# Reshaping a minibinder for a GspE N-terminal domain protein

The starting design is a 65-residue minibinder that lays a short strand and two helices against its target, a type II secretion system GspE N-terminal domain-containing protein from a Planctomycetota bacterium. All structures and outcomes here are computed, not measured.

Target sequence: MKGMERITTVRLAEALSQAAAVPNEKITEALYQQDSTGVPFPELLVEGGDISEWDLAKLVVQHFQLPFLMASNFQIDPNAVACLPEEFLFEHRMLPLHVLGTTLTVSMPVLVTHKVLQEAQQLSSKNLFPIVGLGSENLRFLYELFPSHPRDGDDRRRKQLEKRGTGQSGDSWESIFDVGDQEVLKDLGL

Starting design: SSFSLSEFPFFPNKKEFIKAIKKMMKSVKKAIKKASGDSEESKKKREEAERELKFLKSLLKQVKQ

A model of the two together, with the target as the first chain:
């Protein structure tokens, strides 16, 4: 597809390896975990501390020649934000910036999956026009827009579980469980 | 399992993103010309379109950096 960049698992893993951004052993382990759990491997690498969100975004933007947006440079359109549910925006760290007719311009991290993008189009009834942004920056703006949203949701609980020795390696049994993948539990006969 | 190997979204590359912005700007400029009357409805439509054009120009400027 001319002008549209598909970032496949193989292409991203290759880019990470070529840039020496992550040790090959960690890339291979994350790919295996993606296969068994369904959690996207770049999310596993970020959560495991193998690469920062910023370095991942910078690599993707540079390698795939994508535009990048710092949301702080824009006045966010409340009508665009209203196109998607608050809980959905926080869960996926998506920040709608502008709506023009049936087109919704959205800043989103590269960690957001294709299924999530399709769900966003169904929920908003808009054609999404995505641009790479930082999930942490988007989250900061979402809290400004929705100041009553709980700040210590799943991210805080996950960090607490990791500190209590259940996620110290990032590959721990309980860390995998705690991402909420009930499919993994069923595969293990639980 | 399916694990759907094309898990990550399509992103327009920089060139296609700029092209899309310019197409939107052209459409908005046409709307401004079309709302040239003196009615309150025409003035309101023109003001809205000018705000949209300002956003698109700002977006284009940032992406070109």
């Amino acid at each position: 597809m001319k002008g549209m960049e598909r970032i496949t698992t193989v292409r991203l893993a290759e880019a990470l390896s070529q840039a020496a951004a992550v040790p090959n052993e960690k890339i291979t382990e994350a790919l295996y975990q993606q296969d068994s759990t369904g959690v996207p491997f770049p999310e596993l690498l970020v959560e495991g501390g193998d690469i920062s969100e910023w370095d991942l975004a910078k690599l993707v933007v540079q390698h795939f020649q994508l535009p990048f947006l710092m949301a702080s440079n824009f006045q966010i359109d409340p009508n665009a934000v209203a196109c998607l549910p608050e809980e959905f925006l926080f869960e996926h760290r998506m920040l709608p910036l502008h709506v023009l007719g049936t087109t919704l311009t959205v800043s989103m991290p590269v960690l957001v999956t294709h299924k999530v993008l399709q769900e966003a189009q169904q929920l908003s009834s808009k054609n999404l026009f995505p641009i790479v942004g930082l999930g942490s920056e988007n989250l900061r703006f979402l809290y400004e827009l929705f100041p009553s949203h709980p700040r210590d949701g799943d991210d805080r609980r996950r960090k607490q579980l990791e500190k209590r020795g259940t996620g110290q390696s990032g590959d721990s049994w309980e860390s995998i469980f705690d991402v909420g993948d009930q499919e993994v539990l069923k595969d293990l006969g639980l | 399992s399916s694990f759907s190997l094309s898990e990550f979204p399509f992103f327009p590359n920089k060139k296609e993103f700029i092209k899309a912005i310019k197409k939107m700007m052209k459409s908005v400029k046409k709307a401004i010309k079309k709302a040239s009357g003196d009615s309150e409805e025409s003035k309101k439509k023109r003001e809205e379109a000018e705000r949209e054009l300002k956003f698109l120009k700002s977006l284009l400027k940032q992406v070109k950096q």

The binder's strand pairs with the target's N-terminal strand through a backbone hydrogen bond from Phe11 to target Glu5. Binder Phe17, Ala20 and Met24, on the second helix, gather around target Phe129, while Phe55 and Leu59, on the third, meet target Phe74. Each trial alters the best design so far, the incumbent.

## 1. Phe11 to Leu

Replacing Phe11 with Leu is predicted to improve binding, and the variant becomes the incumbent. Leucine keeps the backbone bond and the packing against target Leu66 and Met108, but gives up Pro130, Ile131 and Val132. Lost contacts do not explain a gain, though a smaller, flexible side chain may settle here more easily.

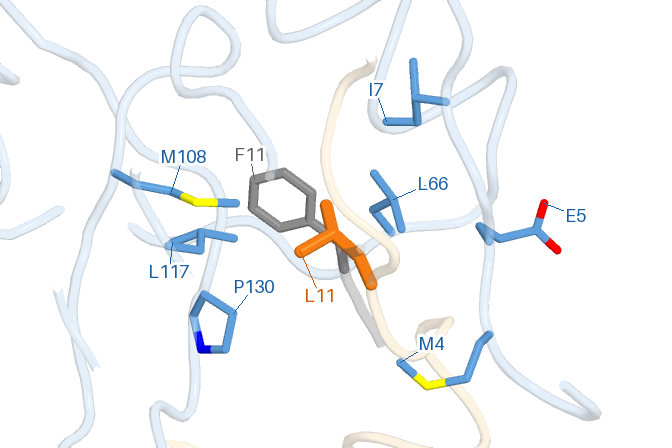
Phe11 to Leu, with the old side chain gray, the new one orange, and target residues including Leu66 and Met108 blue. Dashes in these pictures mark polar contacts in a single prediction; a bond that most other predictions lack is treated as absent in the text.

## 2. Pro9 to Tyr and Met24 to Gln

Pro9 to Tyr with Met24 to Gln brings a large predicted loss and is discarded. In the incumbent, the proline rests on target His114 and Leu117, and the methionine on Leu100 and Phe129. The variant cannot be placed reliably. Tyrosine's bulk or glutamine's polarity on a greasy patch could be responsible.

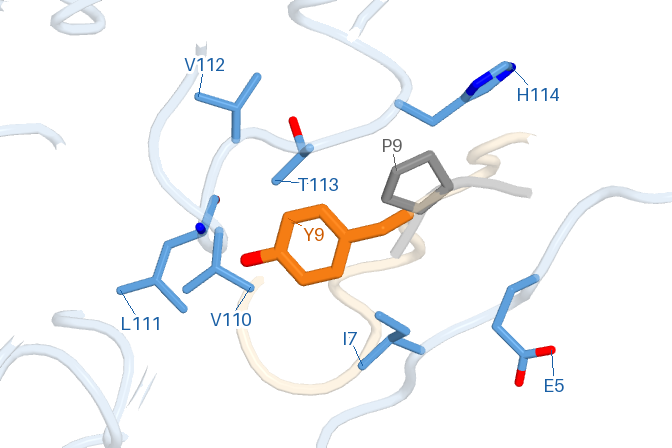
Pro9 to Tyr near target Ile7, Val112 and His114.

## 3. Leu11 to Ile

Leu11 to Ile gives a poorer predicted binder, so leucine stays. Isoleucine retains the contacts with target Glu5, Leu66 and Met108, but the binder shifts and its Phe10 leaves target Arg6. Branching next to the backbone may fit this spot less well.

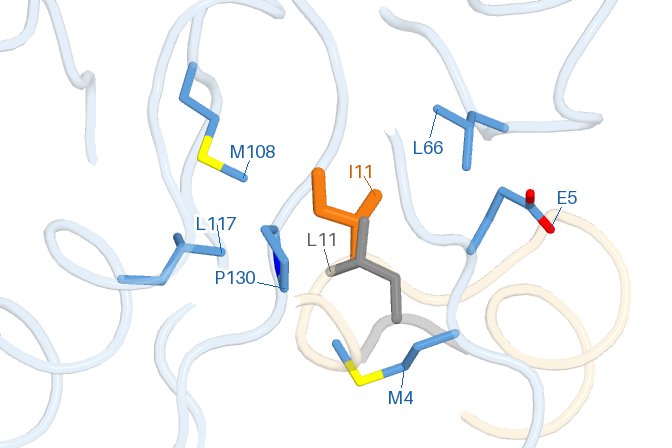
Leu11 to Ile near target Leu66 and Met108, with the old binder overlaid on the new pose.

## 4. Lys14 to Arg

Lys14 to Arg leaves the prediction about level and is not kept. This second-helix residue preserves its backbone bond to target Gln65, and arginine adds packing on Leu66 and a hydrogen bond to its backbone. The extra contacts bring no evident benefit.

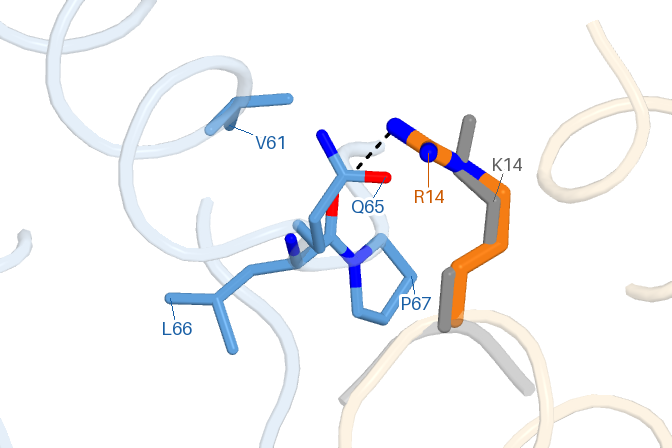
Lys14 to Arg beside target Gln65 and Leu66.

## 5. Pro9 to Ala and Ser58 to Gln

Together, Pro9 to Ala and Ser58 to Gln come out ahead in the prediction, and both carry forward. Alanine, which has the amide hydrogen that proline lacks, forms a backbone bond with target Ile7. On the third helix, glutamine lies against target Phe74, which serine only grazed. Binder Glu52 also gains a hydrogen bond to target His98. Better strand pairing and fuller packing are both plausible causes, but their shares cannot be separated.

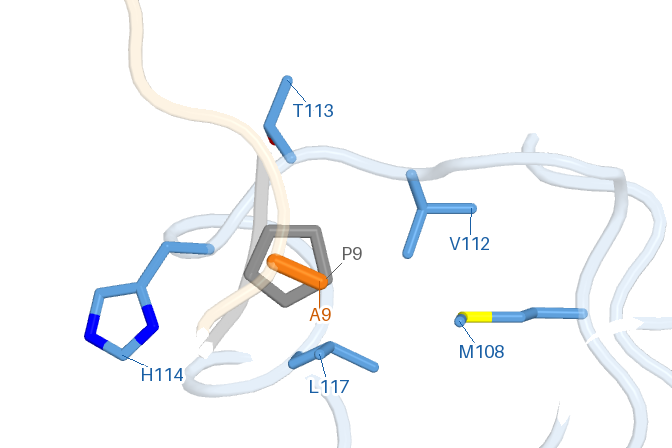
Pro9 to Ala near target Thr113, His114 and Leu117.

## 6. Phe10 to Met and Glu16 to Asn

Predicted binding hardly moves with Phe10 to Met and Glu16 to Asn, and neither is adopted. Methionine holds target Met4 and Arg6 but loses Met1, while asparagine meets Gly3 as glutamate did. Binder Glu52 also lets go of target His98, at no clear net cost.

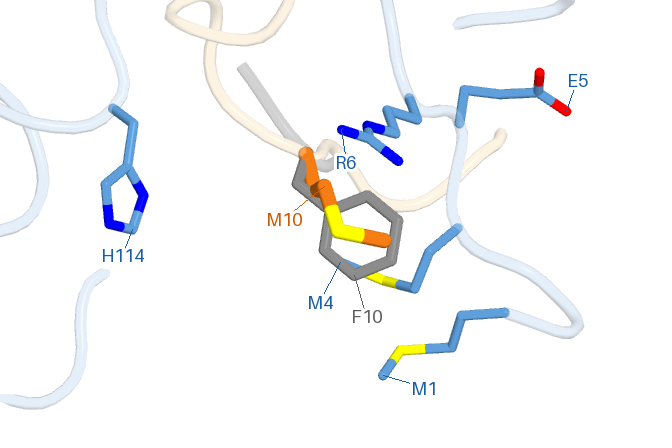
Phe10 to Met beside target Met1, Met4 and Arg6.

## 7. Glu52 to Asp

Shortening Glu52 to Asp is predicted to stabilize the complex, giving a new incumbent. This third-helix residue keeps its hydrogen bond to target His98 and its contact with Leu100, while shedding its packing against the histidine. The shorter side chain may make the same bond with less freedom to lose.

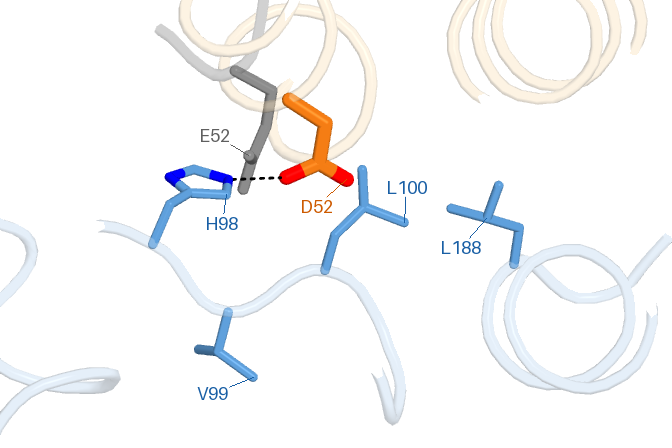
Glu52 to Asp beside target His98 and Leu100.

## 8. Phe3 to Leu

Phe3 to Leu makes no clear predicted difference, and the incumbent stands. Phenylalanine, in the first helix, has no lasting contact, whereas leucine reaches target Leu31, Gln34 and Asp35. Touching this partly polar patch seems to add little.

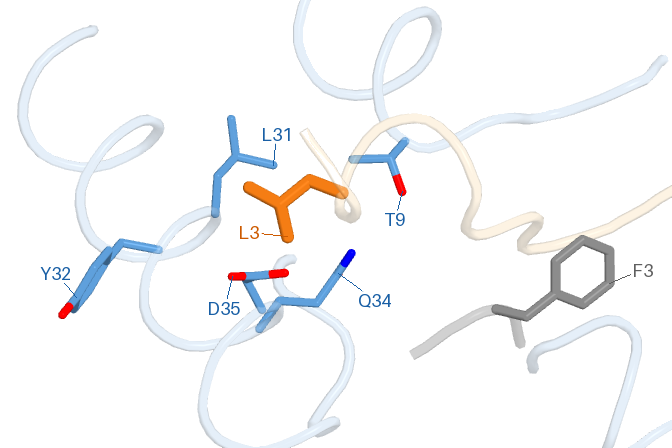
Phe3 to Leu near target Leu31, Gln34 and Asp35, with the old binder overlaid on the new pose.

## 9. Phe8 to Pro

Phe8 to Pro roughly ties in the prediction and is set aside. The phenylalanine ring spreads across target Ile7 through Thr9, Pro40 through Pro42, and Thr113, while proline merely brushes His114. The binder shifts, bringing its Leu5 onto target Leu117 and its Asn13 onto target Glu5, which may compensate.

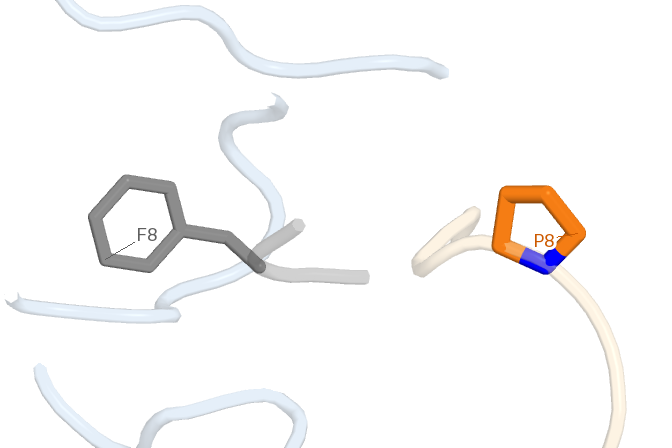
Phe8 to Pro, with the old binder overlaid on the new pose and no target residue near enough to draw.

## 10. Glu7 to Gly

Changing Glu7 to Gly is neutral in the prediction, so glutamate remains. In the incumbent this loop residue only skims target Thr9, Thr113 and His114, and glycine still skims His114. There is apparently little to lose.

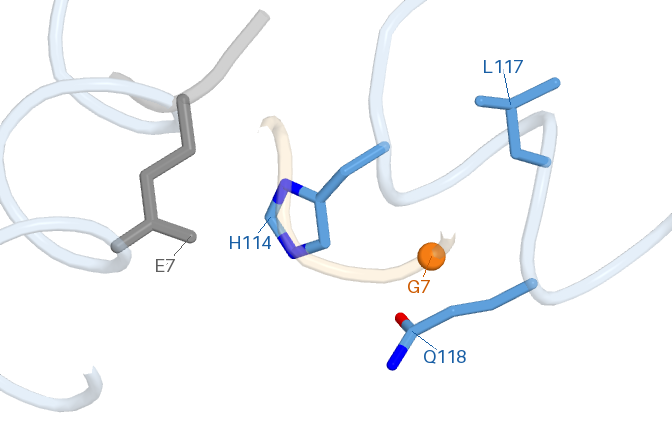
Glu7 to Gly near target His114, with the old binder overlaid on the new pose.

## 11. Arg51 to Met

Arg51 to Met yields neither a predicted gain nor a loss and is dropped. Both side chains make only glancing contact with target His98, suggesting that the positive charge matters little here.

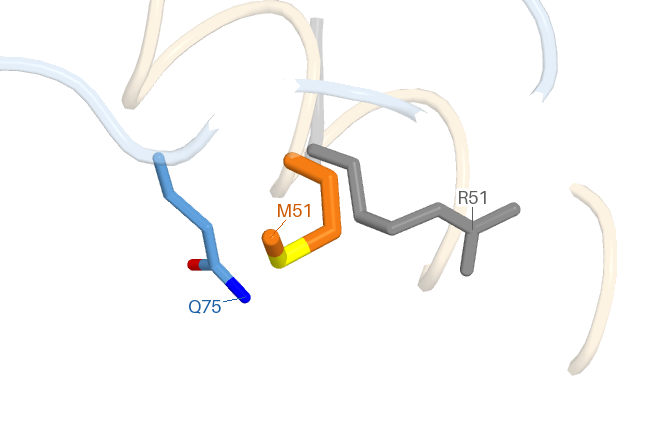
Arg51 to Met near target Gln75.

## 12. Phe3 to Leu and Phe8 to Pro

Combining Phe3 to Leu with Phe8 to Pro leaves predicted binding much the same, and the incumbent holds. The pose shifts again, with broad aromatic packing traded for a light touch on target His114. This time leucine finds no consistent partner, so its earlier contacts seem to depend on context.

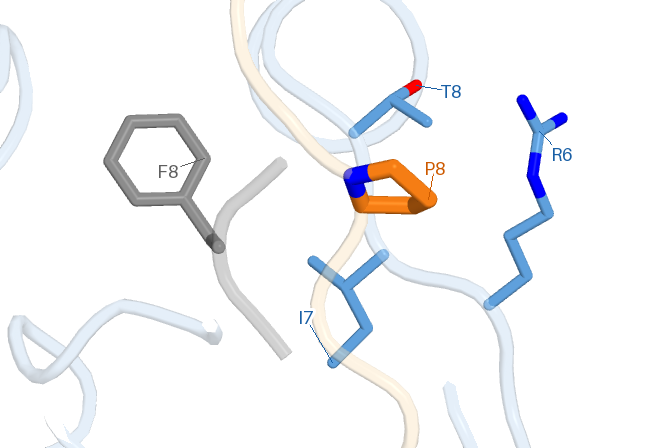
Phe8 to Pro near target Arg6, Ile7 and Thr8, with the old binder overlaid on the new pose.

## 13. Phe8 to Arg

Phe8 to Arg comes out about even in the prediction and is not retained. Arginine abandons the ring's site and just reaches target Gln121. As the binder moves, its Ala9 loses the backbone bond to target Ile7, while its Leu11 gains target Leu117. Repositioning may again absorb the change.

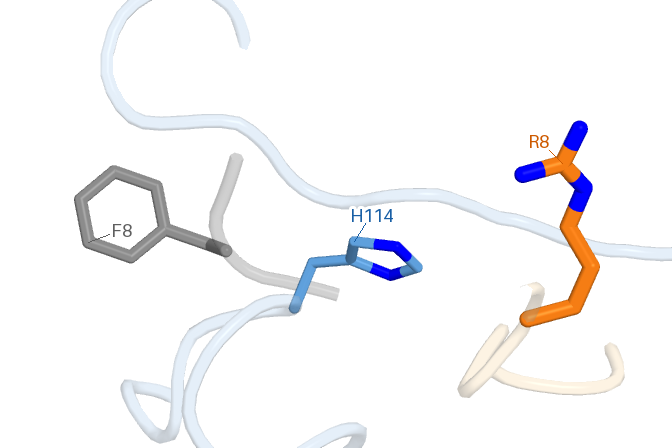
Phe8 to Arg near target His114, with the old binder overlaid on the new pose.

## 14. Ala9 to Leu

With Ala9 to Leu, predicted binding is essentially unchanged, so alanine stays. Leucine preserves the backbone bond and adds packing against target Ile7, Val110 and Val112. Neighboring binder Phe8 loses target Ile7 and Thr113, so the effects may cancel.

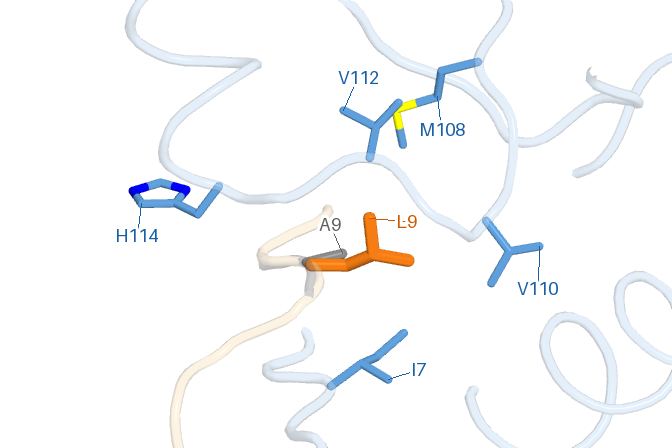
Ala9 to Leu among target Ile7, Val110 and Val112.

## 15. Lys23 to Glu and Asp52 to Leu

Lys23 to Glu with Asp52 to Leu is predicted to impair binding severely, and the pair is rejected. No dependable pose emerges. Leucine cannot make aspartate's hydrogen bond to target His98, a plausible cause. Binder Lys23 has no persistent target contact, but reversing its charge could also contribute.

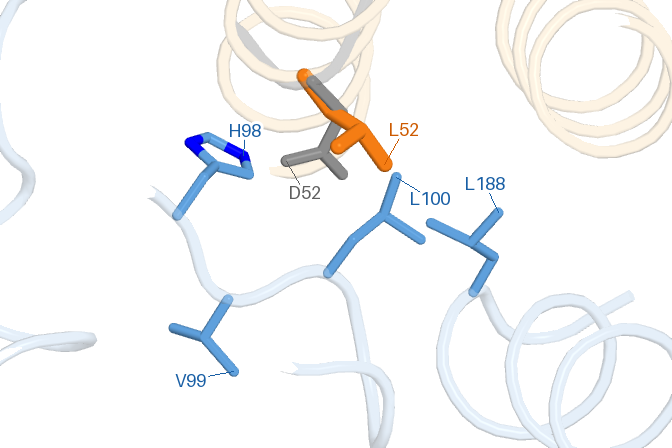
Asp52 to Leu near target His98 and Leu100, with the variant overlaid on the earlier design's pose.

## 16. Phe55 to Pro

Phe55 to Pro comes out behind in the prediction, and phenylalanine stays. Proline still meets target Phe74 and His98 but misses Leu97 and Thr105. Binder Leu56 and Leu59 also lose target Leu100 and Phe129, respectively, and new contacts elsewhere do not make up the difference. Proline probably both underfills the site and strains the helix.

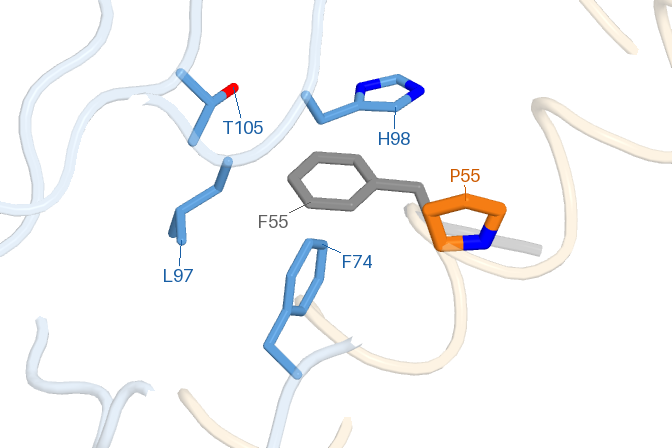
Phe55 to Pro among target Phe74, Leu97, His98 and Thr105.

## 17. Glu16 to Gln

Glu16 to Gln has little predicted effect and is passed over. Either side chain sits against target Gly3, as asparagine did, so the negative charge appears dispensable.

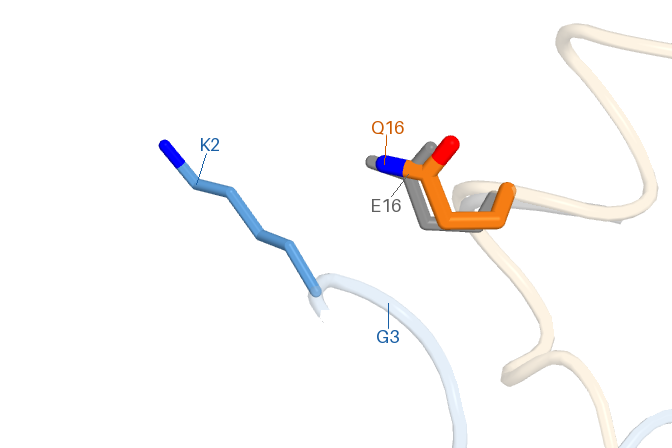
Glu16 to Gln beside target Lys2 and Gly3.

## 18. Ser27 to Lys

Ser27 to Lys about matches the incumbent in the prediction and is left out. Neither residue engages the target consistently from this spot on the second helix. Binder Phe8 loses target Thr113 without apparent consequence.

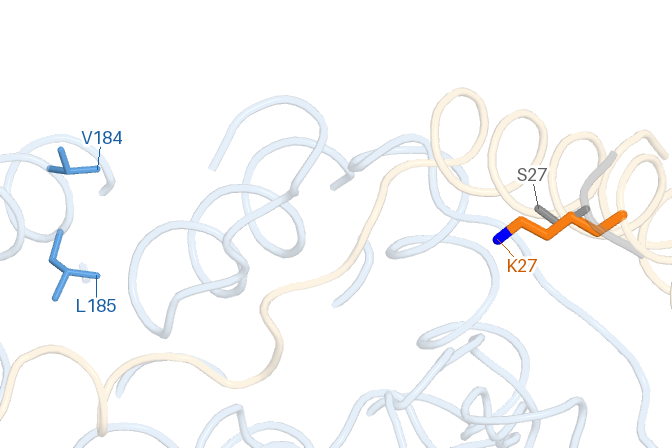
Ser27 to Lys with target Val184 and Leu185.

## The final design and what the target wants

The best design is the one from trial 7, carrying Pro9 to Ala, Phe11 to Leu, Glu52 to Asp and Ser58 to Gln. It is a far better predicted binder than the start.

Final design: SSFSLSEFAFLPNKKEFIKAIKKMMKSVKKAIKKASGDSEESKKKREEAERDLKFLKQLLKQVKQ

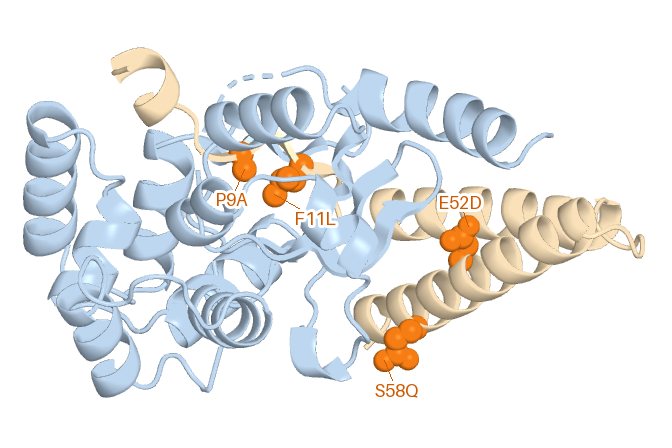
The final complex, with the target pale blue, the binder pale orange and side chains that differ from the start as orange spheres.

The predictions favor a binder that pairs with the target's N-terminal segment, with backbone bonds from binder positions 9, 11 and 13 to target Ile7, Glu5 and Gly3. Alanine and leucine serve about equally at position 9. At position 11, facing target Leu66 and Met108, leucine is preferred to both phenylalanine and isoleucine.

The helices supply a hydrophobic face. Binder Phe17, Ala20, Ile21, Met24 and Leu59 cover target Phe129, although none is tested alone, and Phe55, Gln58 and Gln62 flank target Phe74. The predictions favor phenylalanine over proline at position 55, and a short hydrogen-bonding aspartate at 52, opposite target His98.

They argue most strongly against two pairs whose members are not tested separately: Tyr9 with Gln24, and Glu23 with Leu52. Binder positions 3, 7, 10, 14, 16, 27 and 51 tolerate the replacements tried, as does the heavily packed Phe8, with a shift in pose. Adding contacts is not enough on this target, where two of the predicted gains come from a single smaller side chain that keeps its main partners.